# Editing a minibinder against a BrnT family toxin

The target is a bacterial BrnT family toxin.

Target sequence: MGETVIHGRFEWDKEKEMLNMKKHGISFEEILPMFDDPLFWEREDFIHSSLDEIRYIGTAKVNGFAVIVSSYTERERIRIISARASTKEEERFYEQWCKQFYN

Starting binder: NEEPSKEAWFLAQILFTLLIVASDEGDEEDIKVVEKMLKKFEDNGINFKLTEEEIEKIIKILKAYQ

The two are predicted to dock like this:
């Protein structure tokens, strides 16, 4: 188990954040505003959830792009496991979902 | 206020989750299948339905990830 970073109501494994930065160019600290976006779209990750731990996927725009948090859990804090930029297809469908709230 | 049915929204959430997972895996064939179904959701809104064949494809994709 690596070092756990505590950042307010969030936490994460520092080593996982460094791997995420290498793979996707995104730190966990920079995507935290997505969780306060009124268009934040949380869904259960029914593919990766287990009886012991429910995983969630969140989608929202951060500074002009959509960031998909591929996995996080909620206990005392929100524990971030990974984050990446959306693909163009994912962004298009997220935006279509959002349009239903503006008409 | 005409909104998609509860069933249509449930299917859309499943399809979007599958799109995200297929994109993470780089599975281009699954991406195409899911995108086509999401296009139907965009086009049909309230009337959105999947055929039995389309539902079977979703189930096969889900089983492949288990």
């Amino acid at each position: 188990m690596g070092e756990t970073v505590i950042h307010g109501r969030f936490e994460w494994d520092k080593e996982k954040e460094m791997l995420n930065m290498k793979k996707h160019g995104i730190s966990f600290e920079e995507i935290l505003p997505m969780f306060d976006d009124p268009l934040f779209w949380e869904r259960e990750d029914f593919i990766h959830s287990s009886l012991d731990e429910i995983r969630y996927i969140g989608t929202a725009k951060v500074n002009g792009f959509a960031v998909i948090v591929s996995s996080y859990t909620e206990r005392e804090r929100i524990r971030i496991i990974s984050a990446r930029a959306s693909t163009k297809e994912e962004e298009r469908f997220y935006e279509q979902w959002c349009k239903q709230f503006y008409n | 206020n005409e909104e998609p049915s509860k069933e249509a929204w449930f299917l859309a959430q499943i399809l979007f989750t599958l799109l995200i997972v297929a994109s993470d895996e780089g599975d281009e064939e699954d991406i195409k299948v899911v995108e086509k179904m999401l296009k139907k959701f965009e086009d049909n809104g309230i009337n959105f339905k999947l055929t039995e064949e389309e539902i079977e494809k979703i189930i096969k994709i889900l089983k492949a990830y288990q």

All structures and binding outcomes here are computed predictions, not measurements.

## Trial 1: Q13H + F16Y + S23G

On the binder's first helix, Gln13 touches the target's Trp41, Phe16 lies against Trp41, Arg43, Glu90 and Phe93, and Ser23 hydrogen-bonds to Glu90. What happens when they become histidine, tyrosine and glycine?

Result: The combination is predicted to be deleterious, so the starting binder remains the baseline. No reliable pose emerges. Burying a hydroxyl or loosening the helix with glycine could be responsible.

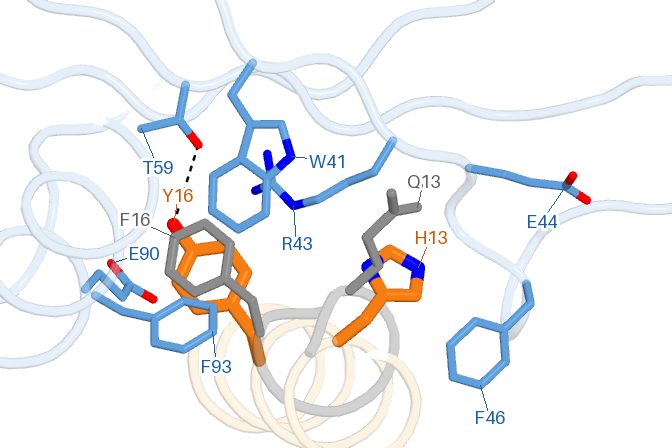
F16Y and Q13H near the target's Trp41, Arg43 and Phe93, with old side chains gray, new ones orange and target residues blue. In every panel, a dashed line is a polar contact in that particular model; the description keeps to bonds found in a majority of the models.

## Trial 2: E7R

The binder's Glu7, in helix 1, makes no lasting target contact. Does reversing its charge matter?

Result: The edit is predicted to be neutral and is not kept. Arginine finds no partner on the target either, which probably explains the indifference.

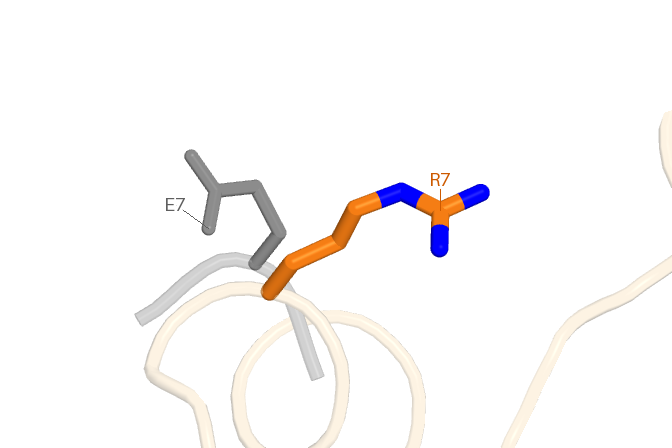
E7R, with no target residue close enough to draw.

## Trial 3: W9L + I14L + Y65L

The binder's Trp9 rests on the target's Trp97 and Gln100, Ile14 on Phe46, and Tyr65 on Ile47. Can leucine stand in for all three?

Result: This variant is predicted to bind more weakly and is dropped. Its placement is uncertain. Removing two aromatic side chains may cost packing surface, but no single edit can be blamed.

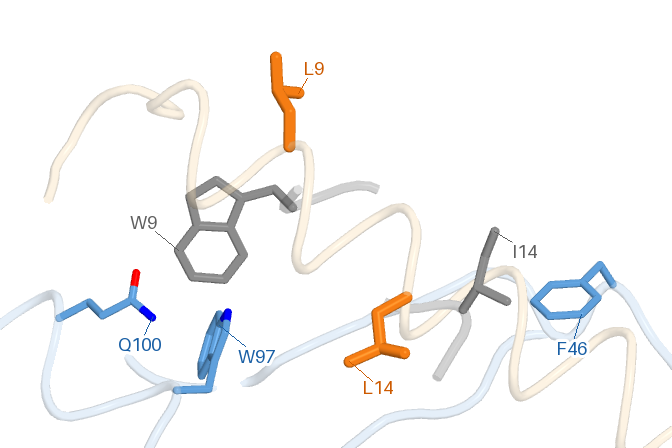
W9L and I14L, laid onto the baseline's pose, beside the target's Phe46, Trp97 and Gln100.

## Trial 4: Q13N + D24N + L62Y

The binder's Gln13 touches the target's Trp41, Asp24 forms a salt bridge with Arg84, and Leu62, in helix 3, meets Phe46 and Ile47. What do two asparagines and a tyrosine change?

Result: The edits are predicted to be tolerated, and the baseline stays. Asn13 hydrogen-bonds to Trp41 and Asn24 to Arg84, while Tyr62 retains only Phe46. The new contacts may roughly offset those lost.

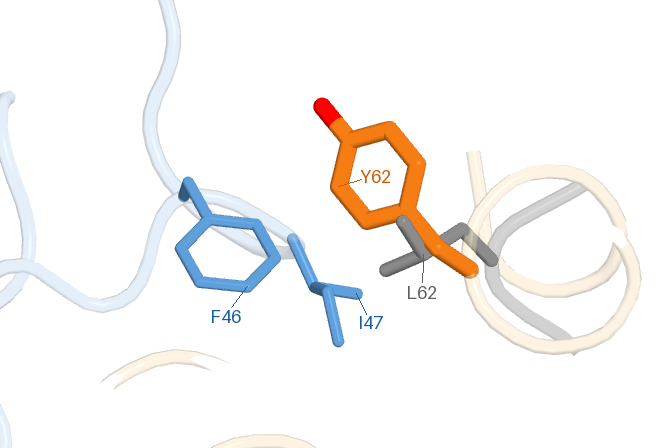
L62Y beside the target's Phe46 and Ile47.

## Trial 5: P4Y + I14W + F16K

The binder's Pro4 has no steady partner, Ile14 touches the target's Phe46, and Phe16 sits among Trp41, Arg43, Glu90 and Phe93. How do two new aromatics and a lysine fare?

Result: Together they are predicted to be damaging and are discarded. Without a dependable pose, one can only suspect that lysine's charge suits its aromatic neighbours poorly, or that tryptophan crowds position 14.

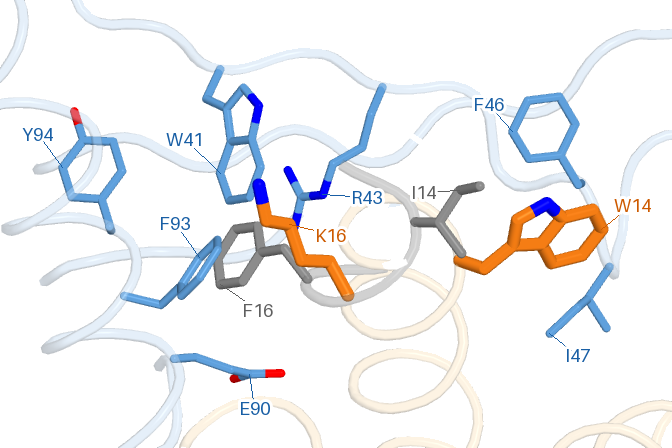
F16K and I14W near the target's Trp41, Phe46 and Phe93.

## Trial 6: P4H

Pro4 lies at the start of the binder's first helix, without steady target contact. What does histidine do here?

Result: The predicted effect is neutral, leaving the baseline unchanged. His4 also fails to engage the target, suggesting that this position contributes little.

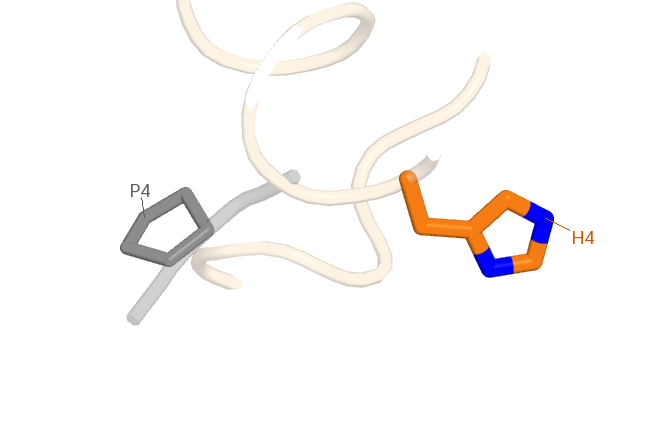
P4H, with the old binder laid onto the new pose and no target residue close enough to draw.

## Trial 7: Q13S + E35Y + I46K

Glu35, in the binder's second helix, sits against the target's similarly charged Glu89. The binder's Gln13 touches Trp41, while its loop residue Ile46 has no steady partner. What follows from editing all three?

Result: The set is predicted to be beneficial and becomes the baseline. Tyr35 lies against Glu89 and hydrogen-bonds to the target's Arg92. Ser13 only grazes Trp41 and Arg43, and Lys46 makes no lasting contact. Relief of charge repulsion is a plausible cause, though E35Y is not tested alone.

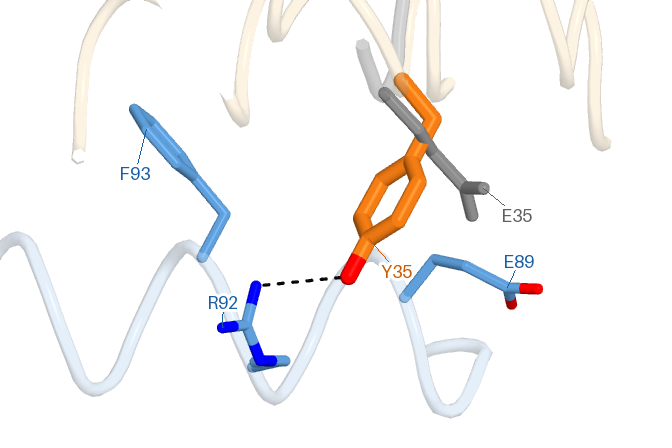
E35Y beside the target's Glu89, Arg92 and Phe93.

## Trial 8: D24P + E42M + Y65N

The binder's Asp24 and Glu42 form salt bridges with the target's Arg84 and Arg92, respectively. Glu42 also touches Gln96, and Tyr65 meets Ile47. Can proline, methionine and asparagine take over?

Result: Weaker binding is predicted, so the baseline holds. Met42 contacts the target's Arg92, Phe93 and Gln96, and Asn65 still reaches Ile47, but both salt bridges vanish, as do the hydrogen bonds from the binder's Ser23 and Tyr35. These losses probably matter, and proline may also distort helix 1.

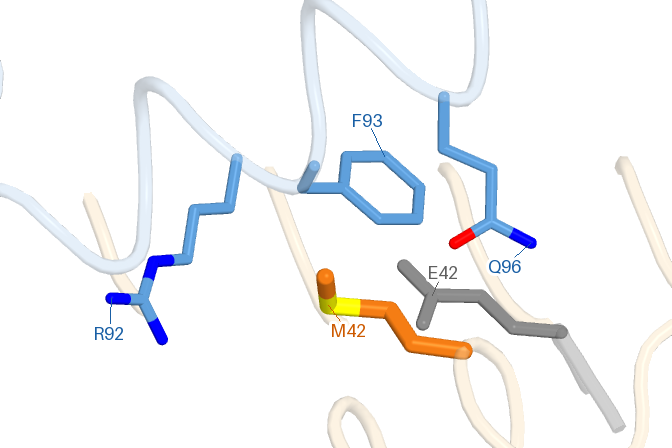
E42M beside the target's Arg92, Phe93 and Gln96.

## Trial 9: I14L + L19Y + K39D

The binder's Ile14 touches the target's Phe46, Leu19 lies against Glu89 and Glu90, and Lys39 is near the likewise positive Arg92. What comes of reshaping two contacts and reversing that charge?

Result: The trio is predicted to be deleterious and is set aside. Leu14 and Tyr19 keep the same partners, and Asp39 has none. However, the binder's Thr17 and Leu62 lose Phe46, and Ser23 loses its hydrogen bond, so disturbed packing may outweigh the relieved repulsion.

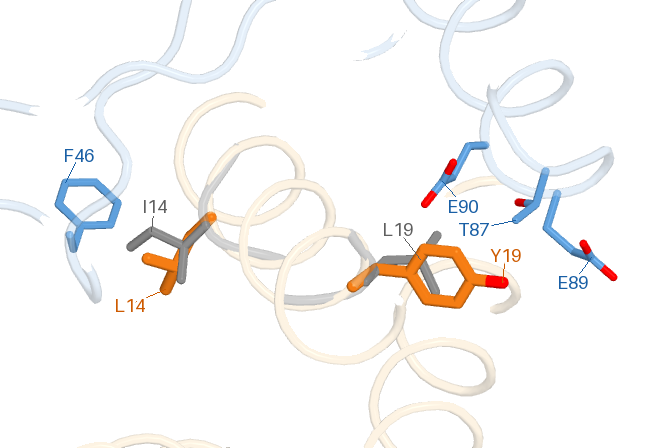
L19Y and I14L near the target's Phe46, Glu89 and Glu90.

## Trial 10: V21T

The binder's Val21 touches Ile47 and His48 in a target loop. Does similarly shaped but polar threonine make a difference?

Result: The swap is predicted to be tolerated, though it is not adopted. Thr21 loses His48 but keeps Ile47, perhaps because it retains valine's branched shape.

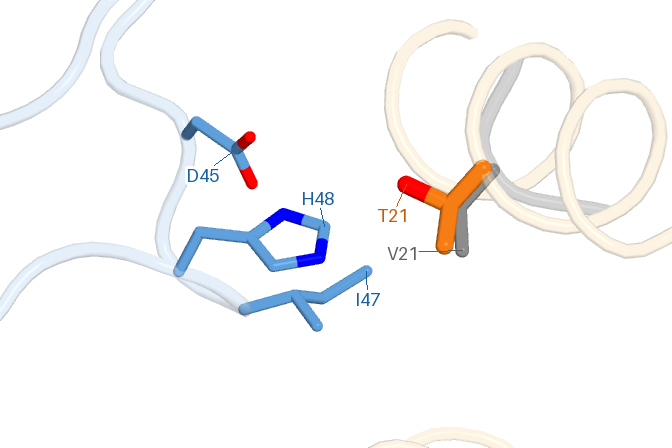
V21T beside the target's Asp45, Ile47 and His48.

## Trial 11: I20E

The binder's Ile20 nestles against the target's Ile57, Val69 and Glu90. How does glutamate fare here?

Result: It is predicted to be severely damaging and is rejected. No trustworthy pose remains. A carboxylate here would probably give up water to face hydrophobic side chains, while also repelling Glu90.

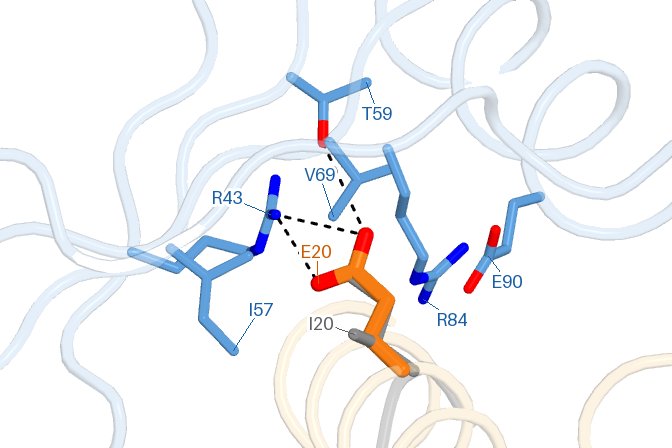
I20E among the target's Ile57, Val69, Arg84 and Glu90.

## Trial 12: I14W + F16Y + K39Q

The binder's Ile14 meets the target's Phe46, Phe16 contacts Trp41, Arg43, Glu90 and Phe93, and Lys39 lies near Arg92. What if the first two grow and the third loses its charge?

Result: The variant is predicted to bind far more weakly, and the baseline stands. It cannot be placed reliably. I14W and F16Y each appear in an earlier losing trial, which hints at crowding, but neither is isolated.

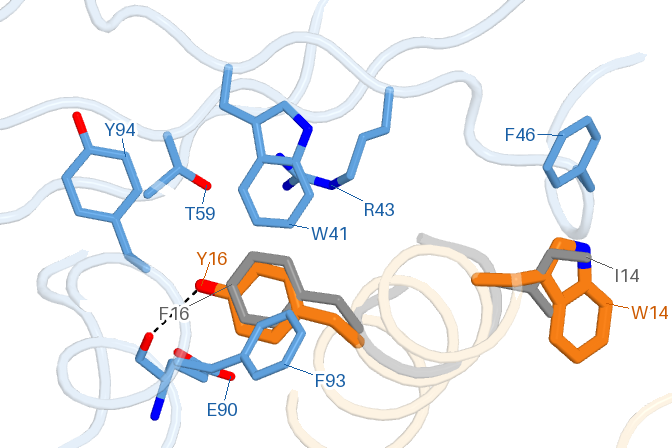
F16Y and I14W near the target's Trp41, Phe46, Phe93 and Tyr94.

## Trial 13: S5E + W9K + K39E

The binder's Ser5 has no steady partner, Trp9 rests on the target's Trp97 and Gln100, and Lys39 remains near Arg92. What do two glutamates and a lysine do?

Result: They are predicted to be advantageous and join the baseline. Glu5 touches the target's Phe101, Lys9 lies against Trp97 and Phe101, and Glu39 makes no lasting contact. The binder's Ala12, Phe16 and Phe41 also gain contacts. Removing the repulsion with Arg92 may help, as may a closer fit without the bulky tryptophan.

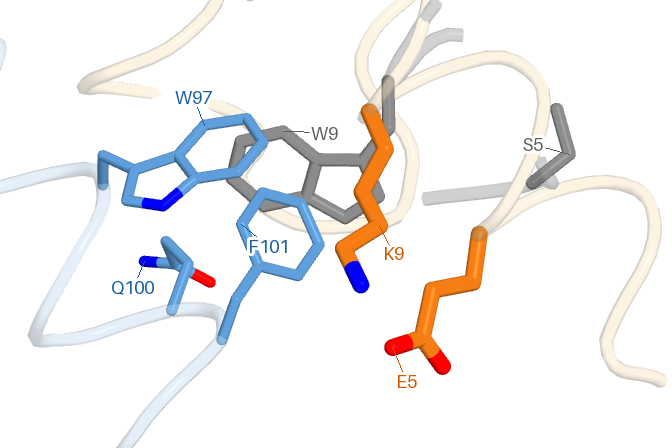
W9K and S5E beside the target's Trp97, Gln100 and Phe101.

## Trial 14: L19K

The binder's Leu19 lies against the target's Glu89 and Glu90. What does a positive charge do here?

Result: Lysine is predicted to be deleterious, so leucine stays. Lys19 forms a salt bridge with Glu90, but the binder's Ile20 and Ser23 lose their contacts with that residue, and Phe16 loses the target's Thr59. The charge pair apparently cannot repay these losses.

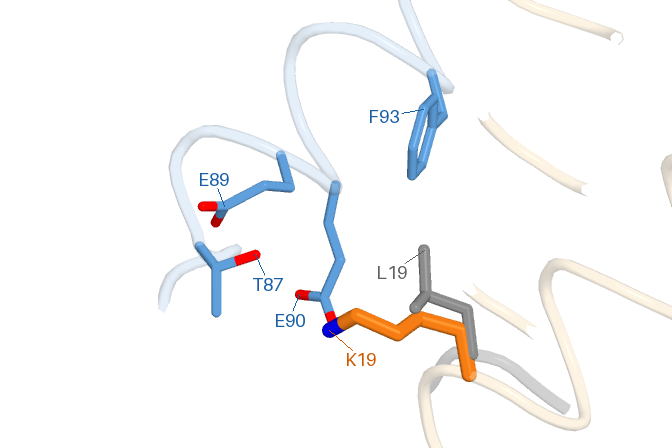
L19K near the target's Glu89, Glu90 and Phe93.

## Trial 15: A12V + S23I + N47E

The binder's Ala12 touches the target's Trp97, Ser23 hydrogen-bonds to Glu90, and Asn47, in a binder loop, has no steady partner. How do two larger hydrophobic residues and a glutamate compare?

Result: Tighter binding is predicted, and all three edits are carried forward. Val12 keeps Trp97, Ile23 rests against Glu90, and Glu47 stays unengaged. The binder's Leu19 shifts from Glu89 and Glu90 to Phe93. Added nonpolar surface may explain the gain, and the serine's hydrogen bond appears dispensable.

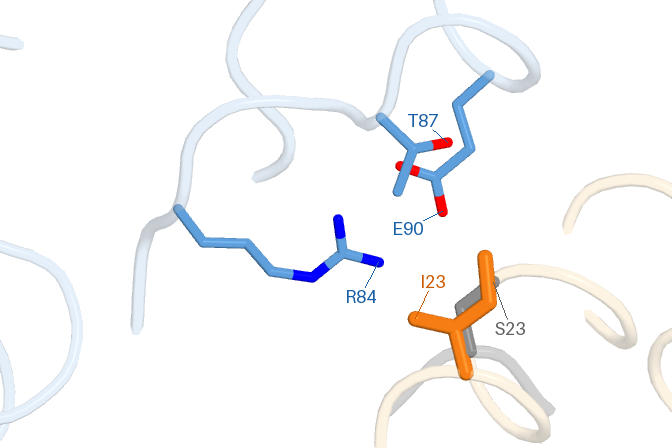
S23I beside the target's Arg84, Thr87 and Glu90.

## Trial 16: L19F

The binder's Leu19 now touches the target's Phe93. What happens with phenylalanine in its place?

Result: The edit is predicted to be beneficial and is kept. Phe19 spans the target's Glu89, Glu90 and Phe93, while the binder's Tyr35 and Glu42 gain packing against Arg92. The ring probably covers both Phe93 and the glutamates' carbon chains, without lysine's charge or tyrosine's hydroxyl to accommodate.

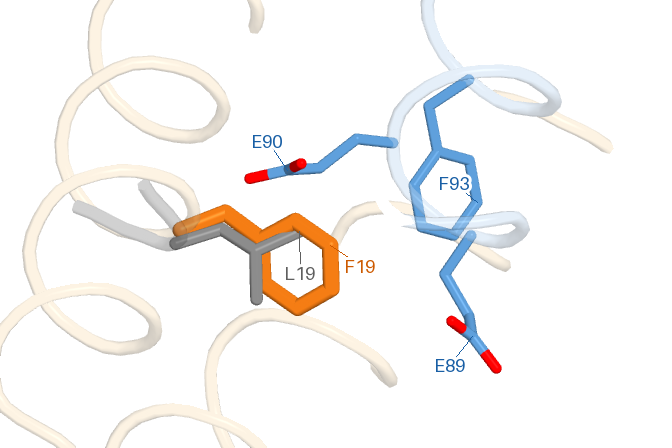
L19F against the target's Glu89, Glu90 and Phe93.

## The final design

The best design carries S5E + W9K + A12V + Q13S + L19F + S23I + E35Y + K39E + I46K + N47E. It has a confidently modelled interface and is predicted to bind far more tightly than the starting binder.

Final binder: NEEPEKEAKFLVSILFTLFIVAIDEGDEEDIKVVYKMLEKFEDNGKEFKLTEEEIEKIIKILKAYQ

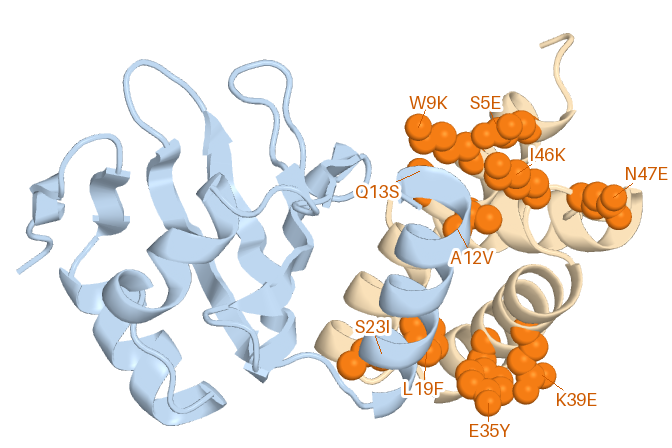
The final complex, with the target pale blue, the binder pale orange and side chains that differ from the start as orange spheres.

## What this target wants

The predictions favor a nonpolar face on the binder's first helix: Phe16 against the target's Trp41, Phe93 and Tyr94, Phe19 over Glu89, Glu90 and Phe93, and Ile20 against Ile57 and Val69. Flanking these, the binder's Val12 meets Trp97, Ile23 meets Thr87 and Glu90, and the long chains of Glu5 and Lys9 reach Phe101.

On helix 2, they favor aromatic Tyr35 by the target's Glu89 and Arg92, and Phe41 by Trp97 and Phe101. Acidic binder residues at 24 and 42 pair with Arg84 and Arg92, although asparagine appears tolerated at 24.

Single edits argue against glutamate at binder position 20 and lysine at 19. With less certainty, combined edits argue against changing Ile14 or Phe16, putting glycine or proline late in helix 1, and leaving like charges beside the target's Glu89 and Arg92.